Scientist: The target is fumarate hydratase subunit beta from Methanobacteriales, possibly just one domain of it: MKDLNTPITDEDLLNLNIGDQITISGTIYTGRDAALPQLVELIKEKKVPFDLNGSVIMHTAFSNAGIAPTTSSKVEIESTIPYLSENGIKIHIGKGMLSDETIKELDKNNSIFVITPPVAALLTSKVLDKKCVLFESEGMEAMFKLKVERIPGIVAIHNGLRI

The starting nanobody, numbered sequentially along its chain, is: QVQLQESGGGLVQTGGSLRLSCKASGRTSDIRRMAWSRQAPGKQREFVASILWSEGIAYYSGSVKGRFTVSRDNAKETVYLQMNDLKPEDSAVYYCAAIVLRESGGRPKLIRYWGRGTQVTVSS

The two are predicted to dock like this:
Amino acid sequence: MKDLNTPITDEDLLNLNIGDQITISGTIYTGRDAALPQLVELIKEKKVPFDLNGSVIMHTAFSNAGIAPTTSSKVEIESTIPYLSENGIKIHIGKGMLSDETIKELDKNNSIFVITPPVAALLTSKVLDKKCVLFESEGMEAMFKLKVERIPGIVAIHNGLRI
Amino acid sequence: QVQLQESGGGLVQTGGSLRLSCKASGRTSDIRRMAWSRQAPGKQREFVASILWSEGIAYYSGSVKGRFTVSRDNAKETVYLQMNDLKPEDSAVYYCAAIVLRESGGRPKLIRYWGRGTQVTVSS
Repeated sequence: MKDLNTPITDEDLLNLNIGDQITISGTIYTGRDAALPQLVELIKEKKVPFDLNGSVIMHTAFSNAGIAPTTSSKVEIESTIPYLSENGIKIHIGKGMLSDETIKELDKNNSIFVITPPVAALLTSKVLDKKCVLFESEGMEAMFKLKVERIPGIVAIHNGLRI
Repeated sequence: QVQLQESGGGLVQTGGSLRLSCKASGRTSDIRRMAWSRQAPGKQREFVASILWSEGIAYYSGSVKGRFTVSRDNAKETVYLQMNDLKPEDSAVYYCAAIVLRESGGRPKLIRYWGRGTQVTVSS
């Protein structure tokens, strides 16, 4: 078990293998098909009001039931992964499998894909604080900044390989 | 097993340049990535740069981007780190790493090998 803290460093990732069990603590962000394409556009416009370097994005909304990763291969989500990885996102937490092209782009940009136990109550219990930081009009699909303690995960894609 | 030997470290003045080399030997056919990390006294080891072995695509930490260049010579099984515009903050032991893909039980396994390090000291 390796315990990672945000901001995630390139040295942290150099020391990980596919199949490793990890925890993630510190700041993470939520975003899905509504939020992530808009985030990409804000990055291109240089209008993101916070530092994304070393950041973690979980592919989830924040509903009354809390957080749980949703299918990452939805085109509006997966298509953003290469650009987000190029622009400082080091860990994408999601569900399912990604294309070979996305795996290659993650490797090129020194970023990884992590899957979690699919239990919303467990994941939500790790959230210490929640703040809407972008796209407030999207409601539950807005981008939330979360303070988390020991979100469990398994490294699913790293170094051009998948689990 | 893979063995790594760094060379090219030394003492240099602020604004100067050094070129580090790292020669890989042994079972090197499955090297996937070569990397440089560094460790200054009293600090944690930190990533500097890496290069995908077959594609030659480089990746740099923010602190060295624009000043350092990583390159490789696959035929000589050597990775290089060209360090320009050196600053006192760059003083550290520089370590080479190789990330090697091995088959084990029908599944790929990544193994990391580290060199002994080479000292770089940048005087003000």

Colleague: All structures and outcomes here come from computational prediction, and real binding may differ.

Scientist: The first round is p.Leu110Ile in CDR3, where the binder's leucine rests against target Asn159 and Leu161. What happens?

Colleague: The predicted effect is neutral, so the starting sequence remains the working design. Isoleucine keeps target Leu161 and trades Asn159 for Asn17. Either hydrophobic shape seems to fit.

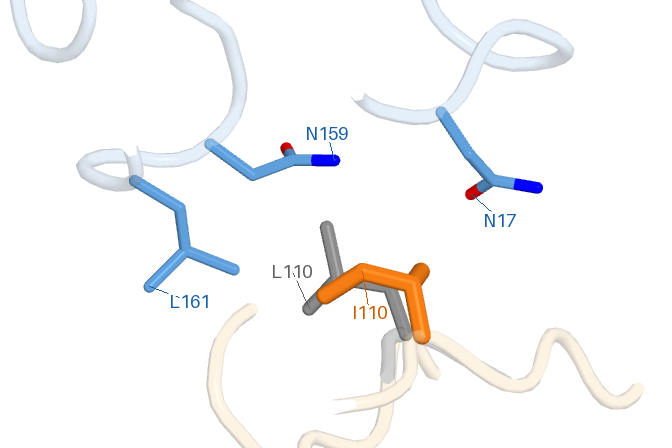
Binder p.Leu110Ile, old side chain gray and new orange, with target Asn17, Asn159 and Leu161 in blue. Dashes in these pictures mark polar contacts in a single prediction; the discussion ignores those that don't recur across predictions.

Scientist: What about p.Tyr59Leu + p.Ile99Leu + p.Leu110Arg? Besides Leu110, this replaces CDR3's Ile99, against target Leu14, and CDR2's Tyr59, which hydrogen-bonds to target Asp10 and Lys90 and lies against Asp10, Asn109 and Asn110.

Colleague: The predicted effect is strongly negative, and no reliable binding arrangement emerges. Losing the ring or putting a charge beside target Leu161 could hurt, but the mutations can't be separated.

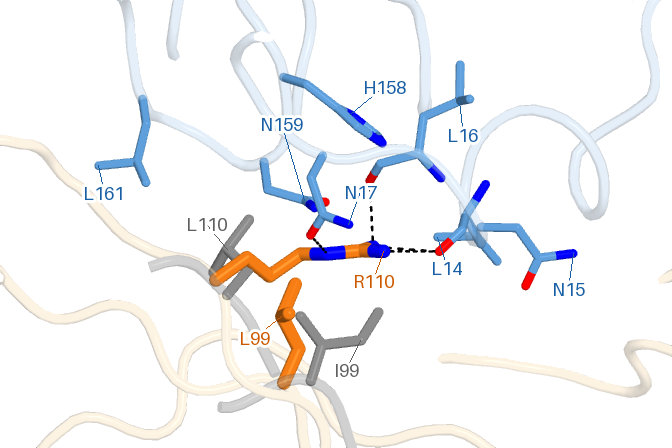
Binder p.Leu110Arg and p.Ile99Leu near target Leu14, Asn159 and Leu161.

Scientist: And p.Leu110Phe, a larger side chain against target Asn159 and Leu161?

Colleague: It comes out neutral in the prediction. Phenylalanine keeps both contacts and adds a backbone hydrogen bond with target Asn17, while binder Leu101 reaches target Leu161. There appears to be room for a ring, but no reward.

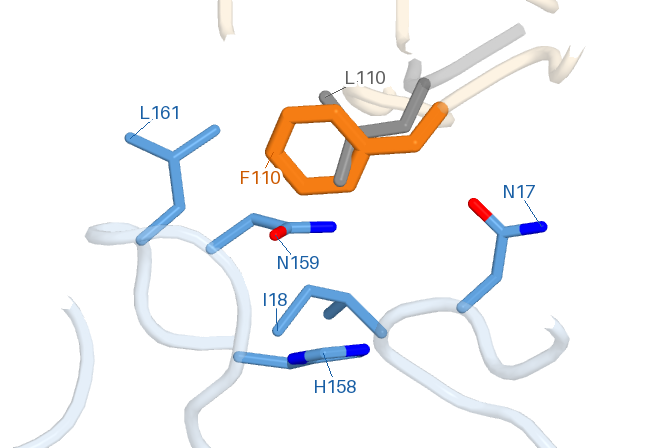
Binder p.Leu110Phe with target Asn17, Asn159 and Leu161.

Scientist: Take p.Arg32Phe + p.Tyr59Phe + p.Ile99Asn. The binder's Arg32, in CDR1, hydrogen-bonds to the backbone of target Asn159, its Tyr59 to target Asp10 and Lys90, and its Ile99 touches target Leu14.

Colleague: Here the predicted effect is very negative, with the nanobody's placement uncertain. Hydrogen-bonding groups disappear and a polar amide replaces a hydrophobic contact, and this round can't say which matters.

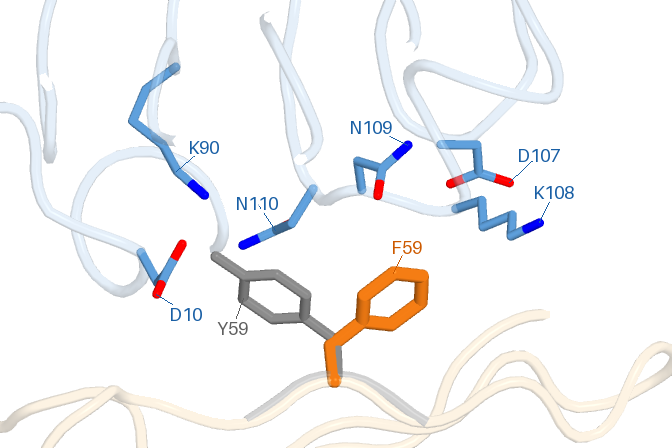
Binder p.Tyr59Phe, laid onto the earlier design's pose, with target Asp10, Lys90, Asn109 and Asn110.

Scientist: What does p.Tyr59Phe do alone, removing the hydroxyl that bonds to target Asp10 and Lys90?

Colleague: The predicted effect is negligible. Those bonds vanish, but the ring still sits against target Asp10, Asn109 and Asn110. The hydroxyl looks dispensable, so the previous loss probably involved the mutations at binder 32 or 99.

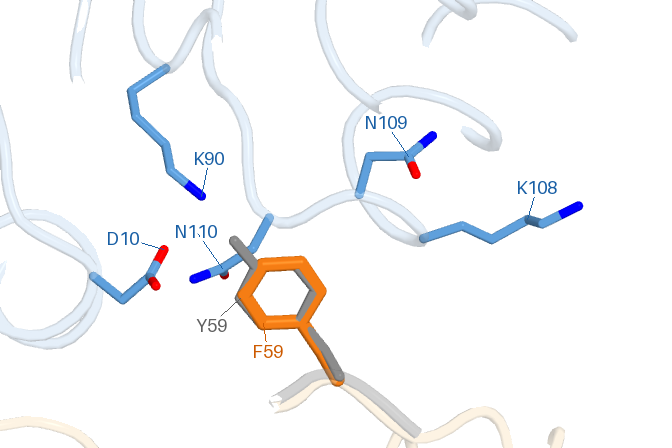
Binder p.Tyr59Phe with target Asp10, Lys90, Asn109 and Asn110.

Scientist: How about p.Ile57Gln + p.Tyr59Arg + p.Leu110Tyr? CDR2's Ile57 leans on target Lys108, Tyr59 on target Asp10, Asn109 and Asn110, and Leu110 on target Asn159 and Leu161.

Colleague: A large negative effect is predicted, and the complex has no dependable geometry. Arginine could pair with target Asp10, but might repel Lys90 and fit less well than a ring. No single mutation can be blamed.

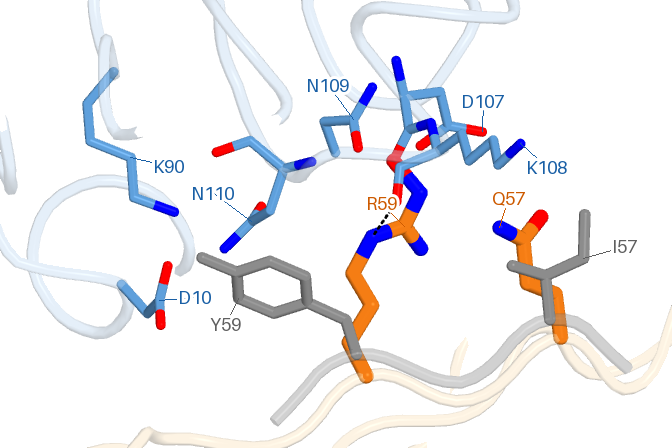
Binder p.Tyr59Arg and p.Ile57Gln with target Asp10, Lys90 and Lys108.

Scientist: Consider p.Lys109Gln + p.Leu110Ile + p.Arg112Lys, all in CDR3. Lys109 has no lasting contact, and Leu110 meets target Asn159 and Leu161. Arg112 touches target Leu14 and Asn15, hydrogen-bonds to their backbones and to Asn17, and sits near the target's like-charged Lys2.

Colleague: The predicted effect is positive, and this becomes the working design. Binder Gln109 makes no steady contact, and Ile110 keeps the leucine's partners. Binder Lys112 bonds to target Asn17 and the backbones of Leu14 and Leu16, without the close approach to Lys2. Binder Arg33 loses its bond to target Asn159. Less repulsion might help, but the credit belongs to the set.

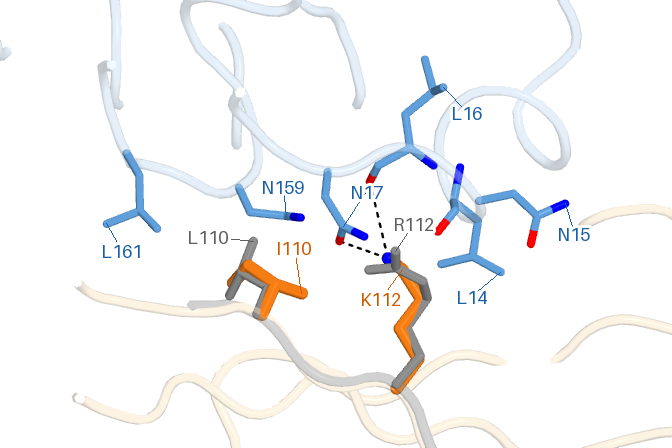
Binder p.Arg112Lys and p.Leu110Ile with target Leu14, Leu16, Asn17 and Leu161.

Scientist: On that background, what does p.Tyr59Thr do to the ring's site among target Asp10, Lys90, Asn109 and Asn110?

Colleague: Its predicted effect is sharply negative. Threonine only grazes target Asp10, Lys108 and Asn110. It has a hydroxyl, but probably lacks the reach and broad face of the ring.

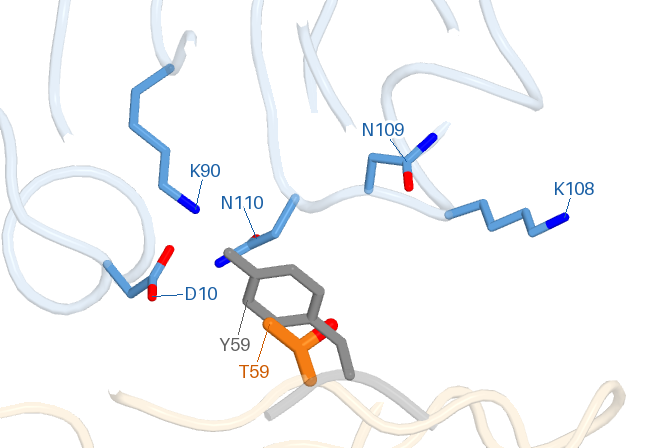
Binder p.Tyr59Thr with target Asp10, Lys108 and Asn110.

Scientist: And p.Arg33His in CDR1? The arginine forms a salt bridge with target Asp107 and hydrogen-bonds to its backbone.

Colleague: The predicted effect is heavily negative, leaving no trustworthy placement. Histidine is shorter and mostly uncharged, so it probably can't replace that salt bridge.

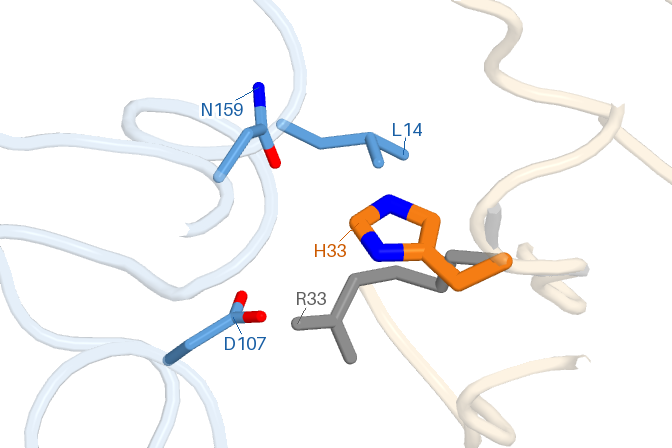
Binder p.Arg33His, laid onto the earlier design's pose, with target Leu14, Asp107 and Asn159.

Scientist: What of p.Tyr59Asn, an amide in place of the tyrosine that bonds to target Asp10 and Lys90?

Colleague: Negative, by the prediction. Asparagine bonds to the backbone of target Lys108 and touches Asn110, but loses Asp10, Lys90 and Asn109. The new bond apparently doesn't repay the lost packing.

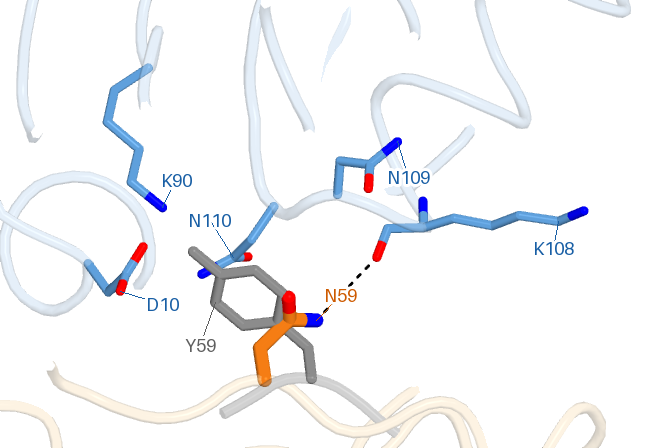
Binder p.Tyr59Asn with target Asp10, Lys108 and Asn110.

Scientist: Then p.Arg32His. In the working design, this arginine salt-bridges target Asp107, touches Asn159 and bonds to its backbone.

Colleague: A positive effect is predicted, and the mutation joins the working design. Histidine hydrogen-bonds to target Asp107 and keeps both Asn159 contacts. Binder Arg33 regains its bond to target Asn159, binder Leu52 meets target Lys108, and binder Ile110 meets target Asn17. With Arg33 already supplying a charge, a compact hydrogen-bonding ring may fit better here.

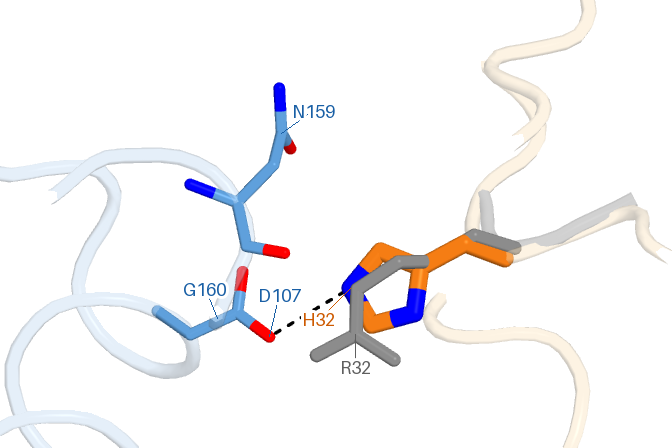
Binder p.Arg32His with target Asp107, Asn159 and Gly160.

Scientist: What about the reversion p.Lys112Arg? The lysine touches target Leu14 and Asn15 and bonds to Asn17 and the Leu16 backbone.

Colleague: The predicted effect is neutral, and lysine stays. Arginine keeps only target Asn15 and the Leu16 backbone bond. Either basic residue seems acceptable, which cautions against crediting lysine alone for the earlier gain.

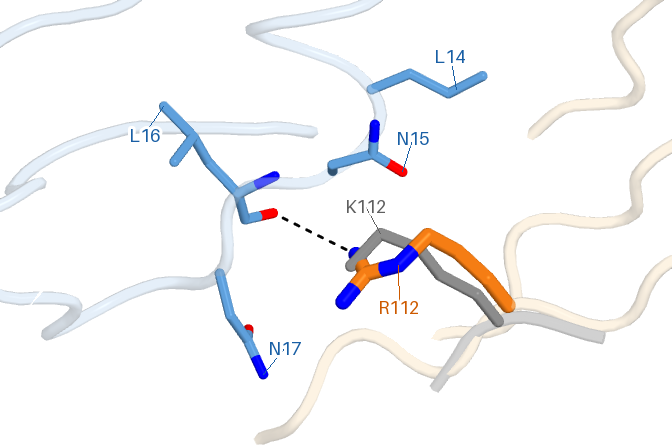
Binder p.Lys112Arg with target Leu14, Asn15, Leu16 and Asn17.

Scientist: How does p.Tyr59Ser fare, where the tyrosine spans target Asp10, Lys90, Asn109 and Asn110?

Colleague: It has a negative predicted effect. Serine keeps only target Asn110, through a hydrogen bond. Binder Arg33 also bonds there, and binder Ala35 touches target Leu14, but these seem not to replace the ring. The contacts don't settle why serine costs less than threonine did.

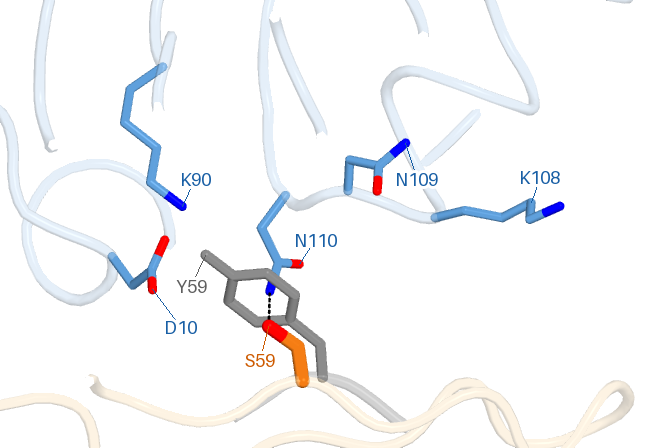
Binder p.Tyr59Ser with target Asp10, Lys90 and Asn110.

Scientist: And p.Leu101Glu, where CDR3's leucine touches target Leu161?

Colleague: Essentially no effect is predicted, so leucine stays. Glutamate still touches target Leu161, though binder Ile110 loses a contact with target His158. Perhaps glutamate's carbon stem supplies the contact while its charge faces water.

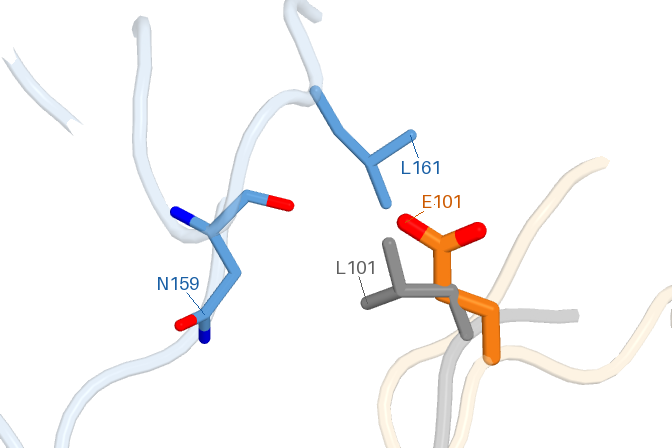
Binder p.Leu101Glu with target Asn159 and Leu161.

Scientist: Take p.Leu52Pro + p.Tyr59Leu + p.Ile99Asp. CDR2's Leu52 touches target Lys108, Tyr59 covers target Asp10, Asn109 and Asn110, and Ile99 meets target Leu14.

Colleague: The predicted effect is strongly negative, and the nanobody shifts. Binder Pro52 and Asp99 make no stable contact, while Leu59 touches target Asp10, Leu14 and Asn110. Binder Ile57 gains contacts with target Lys108 and Asn109, but binder Arg33 leaves target Asp107 and Asn159 for Leu14. Proline may distort the loop and aspartate suits a leucine neighbor poorly, though neither is isolated.

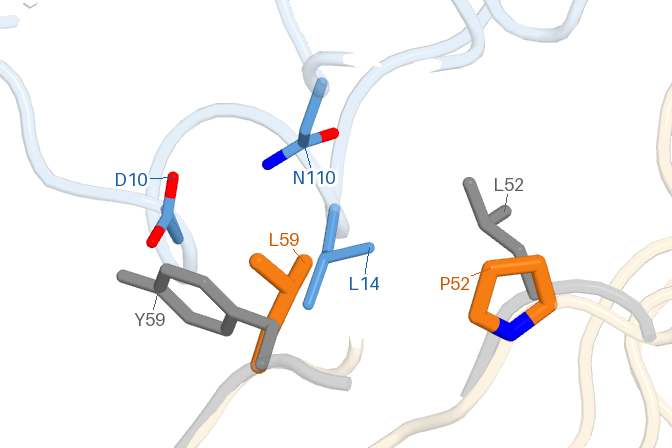
Binder p.Tyr59Leu and p.Leu52Pro, with the old binder laid onto the new pose, near target Asp10, Leu14 and Asn110.

Scientist: What about p.Ile99Leu alone, where the isoleucine rests on target Leu14?

Colleague: The predicted effect is positive, so the working design takes it up. Leucine keeps target Leu14. Binder Arg45 gains a salt bridge with target Glu11, and binder Lys112 a bond to target Asn15. Meanwhile binder Arg33 loses target Asn159, and binder Ile110 loses target Asn17 and His158. The different branching may seat the nanobody better, which suggests that the second round's loss came from the accompanying mutations.

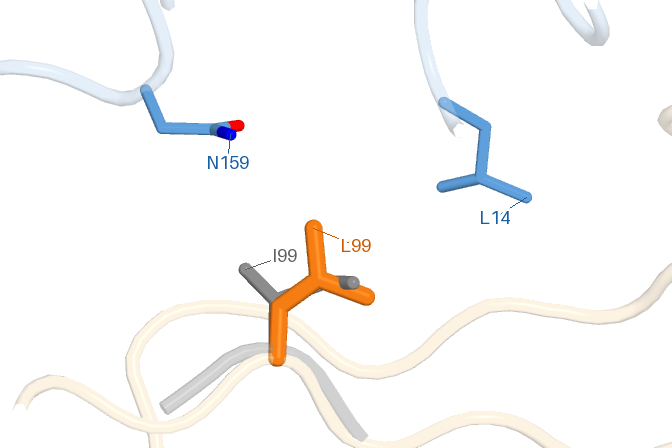
Binder p.Ile99Leu with target Leu14 and Asn159.

Scientist: And p.Leu52Val + p.Ile57Val + p.Tyr59His? Both aliphatic residues lean on target Lys108, and the tyrosine bonds to target Asp10 and Lys90 while covering Asp10, Asn109 and Asn110.

Colleague: Together their predicted effect is negative. Binder Val52 only brushes target Asp107, while Val57 keeps target Lys108. Binder His59 retains both hydrogen bonds but lies against target Asn110 alone. Binder Glu55 gains a salt bridge with target Lys108, and binder Arg45 loses its own with target Glu11. Thinner packing is a plausible cause, though it can't be assigned to one mutation.

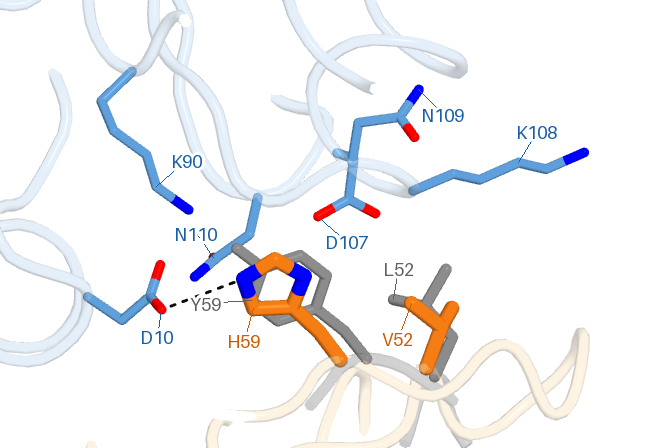
Binder p.Tyr59His and p.Leu52Val with target Asp10, Lys90, Asp107 and Lys108.

Scientist: Which design is best overall?

Colleague: The one carrying p.Arg32His + p.Ile99Leu + p.Lys109Gln + p.Leu110Ile + p.Arg112Lys. Its predicted effect relative to the start is strongly positive, and its interface is modelled with confidence.

Its sequence is: QVQLQESGGGLVQTGGSLRLSCKASGRTSDIHRMAWSRQAPGKQREFVASILWSEGIAYYSGSVKGRFTVSRDNAKETVYLQMNDLKPEDSAVYYCAALVLRESGGRPQIIKYWGRGTQVTVSS

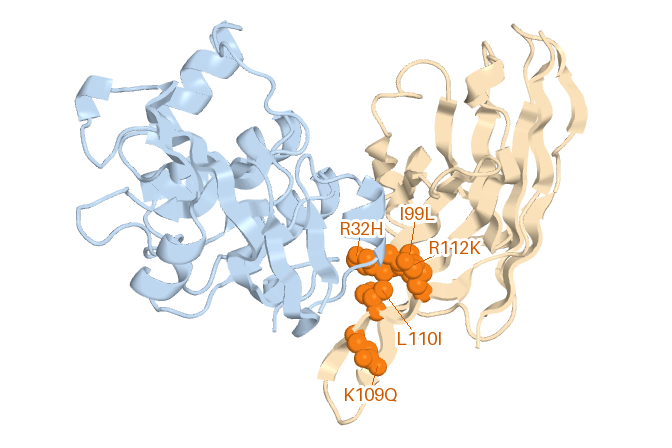
The final complex, target pale blue and binder pale orange, with side chains that differ from the start as orange spheres.

Scientist: So what does this target want from a binder?

Colleague: The predictions favor a six-membered aromatic ring at binder 59, against target Asp10, Asn109 and Asn110, with the hydroxyl optional. At target Asp107, they favor arginine at binder 33 for the salt bridge and histidine at 32 for hydrogen bonds. Target Leu14 suits a hydrophobic partner at binder 99, with leucine ahead of isoleucine.

Binder Leu52 and Ile57 cover target Lys108. The framework's Ser37, Arg45 and Phe47 engage target Glu11, and its Trp114 meets target Leu14, though these framework residues are never varied. CDR3 allows more freedom: leucine, isoleucine or phenylalanine at 110 and leucine or glutamate at 101 beside target Leu161, and lysine or arginine at 112 near target Asn15.

The predictions argue most clearly against small polar residues at binder 59 and histidine at 33. Polar residues at 99 and smaller ones at 52 also look risky, but that evidence comes only from combined mutations.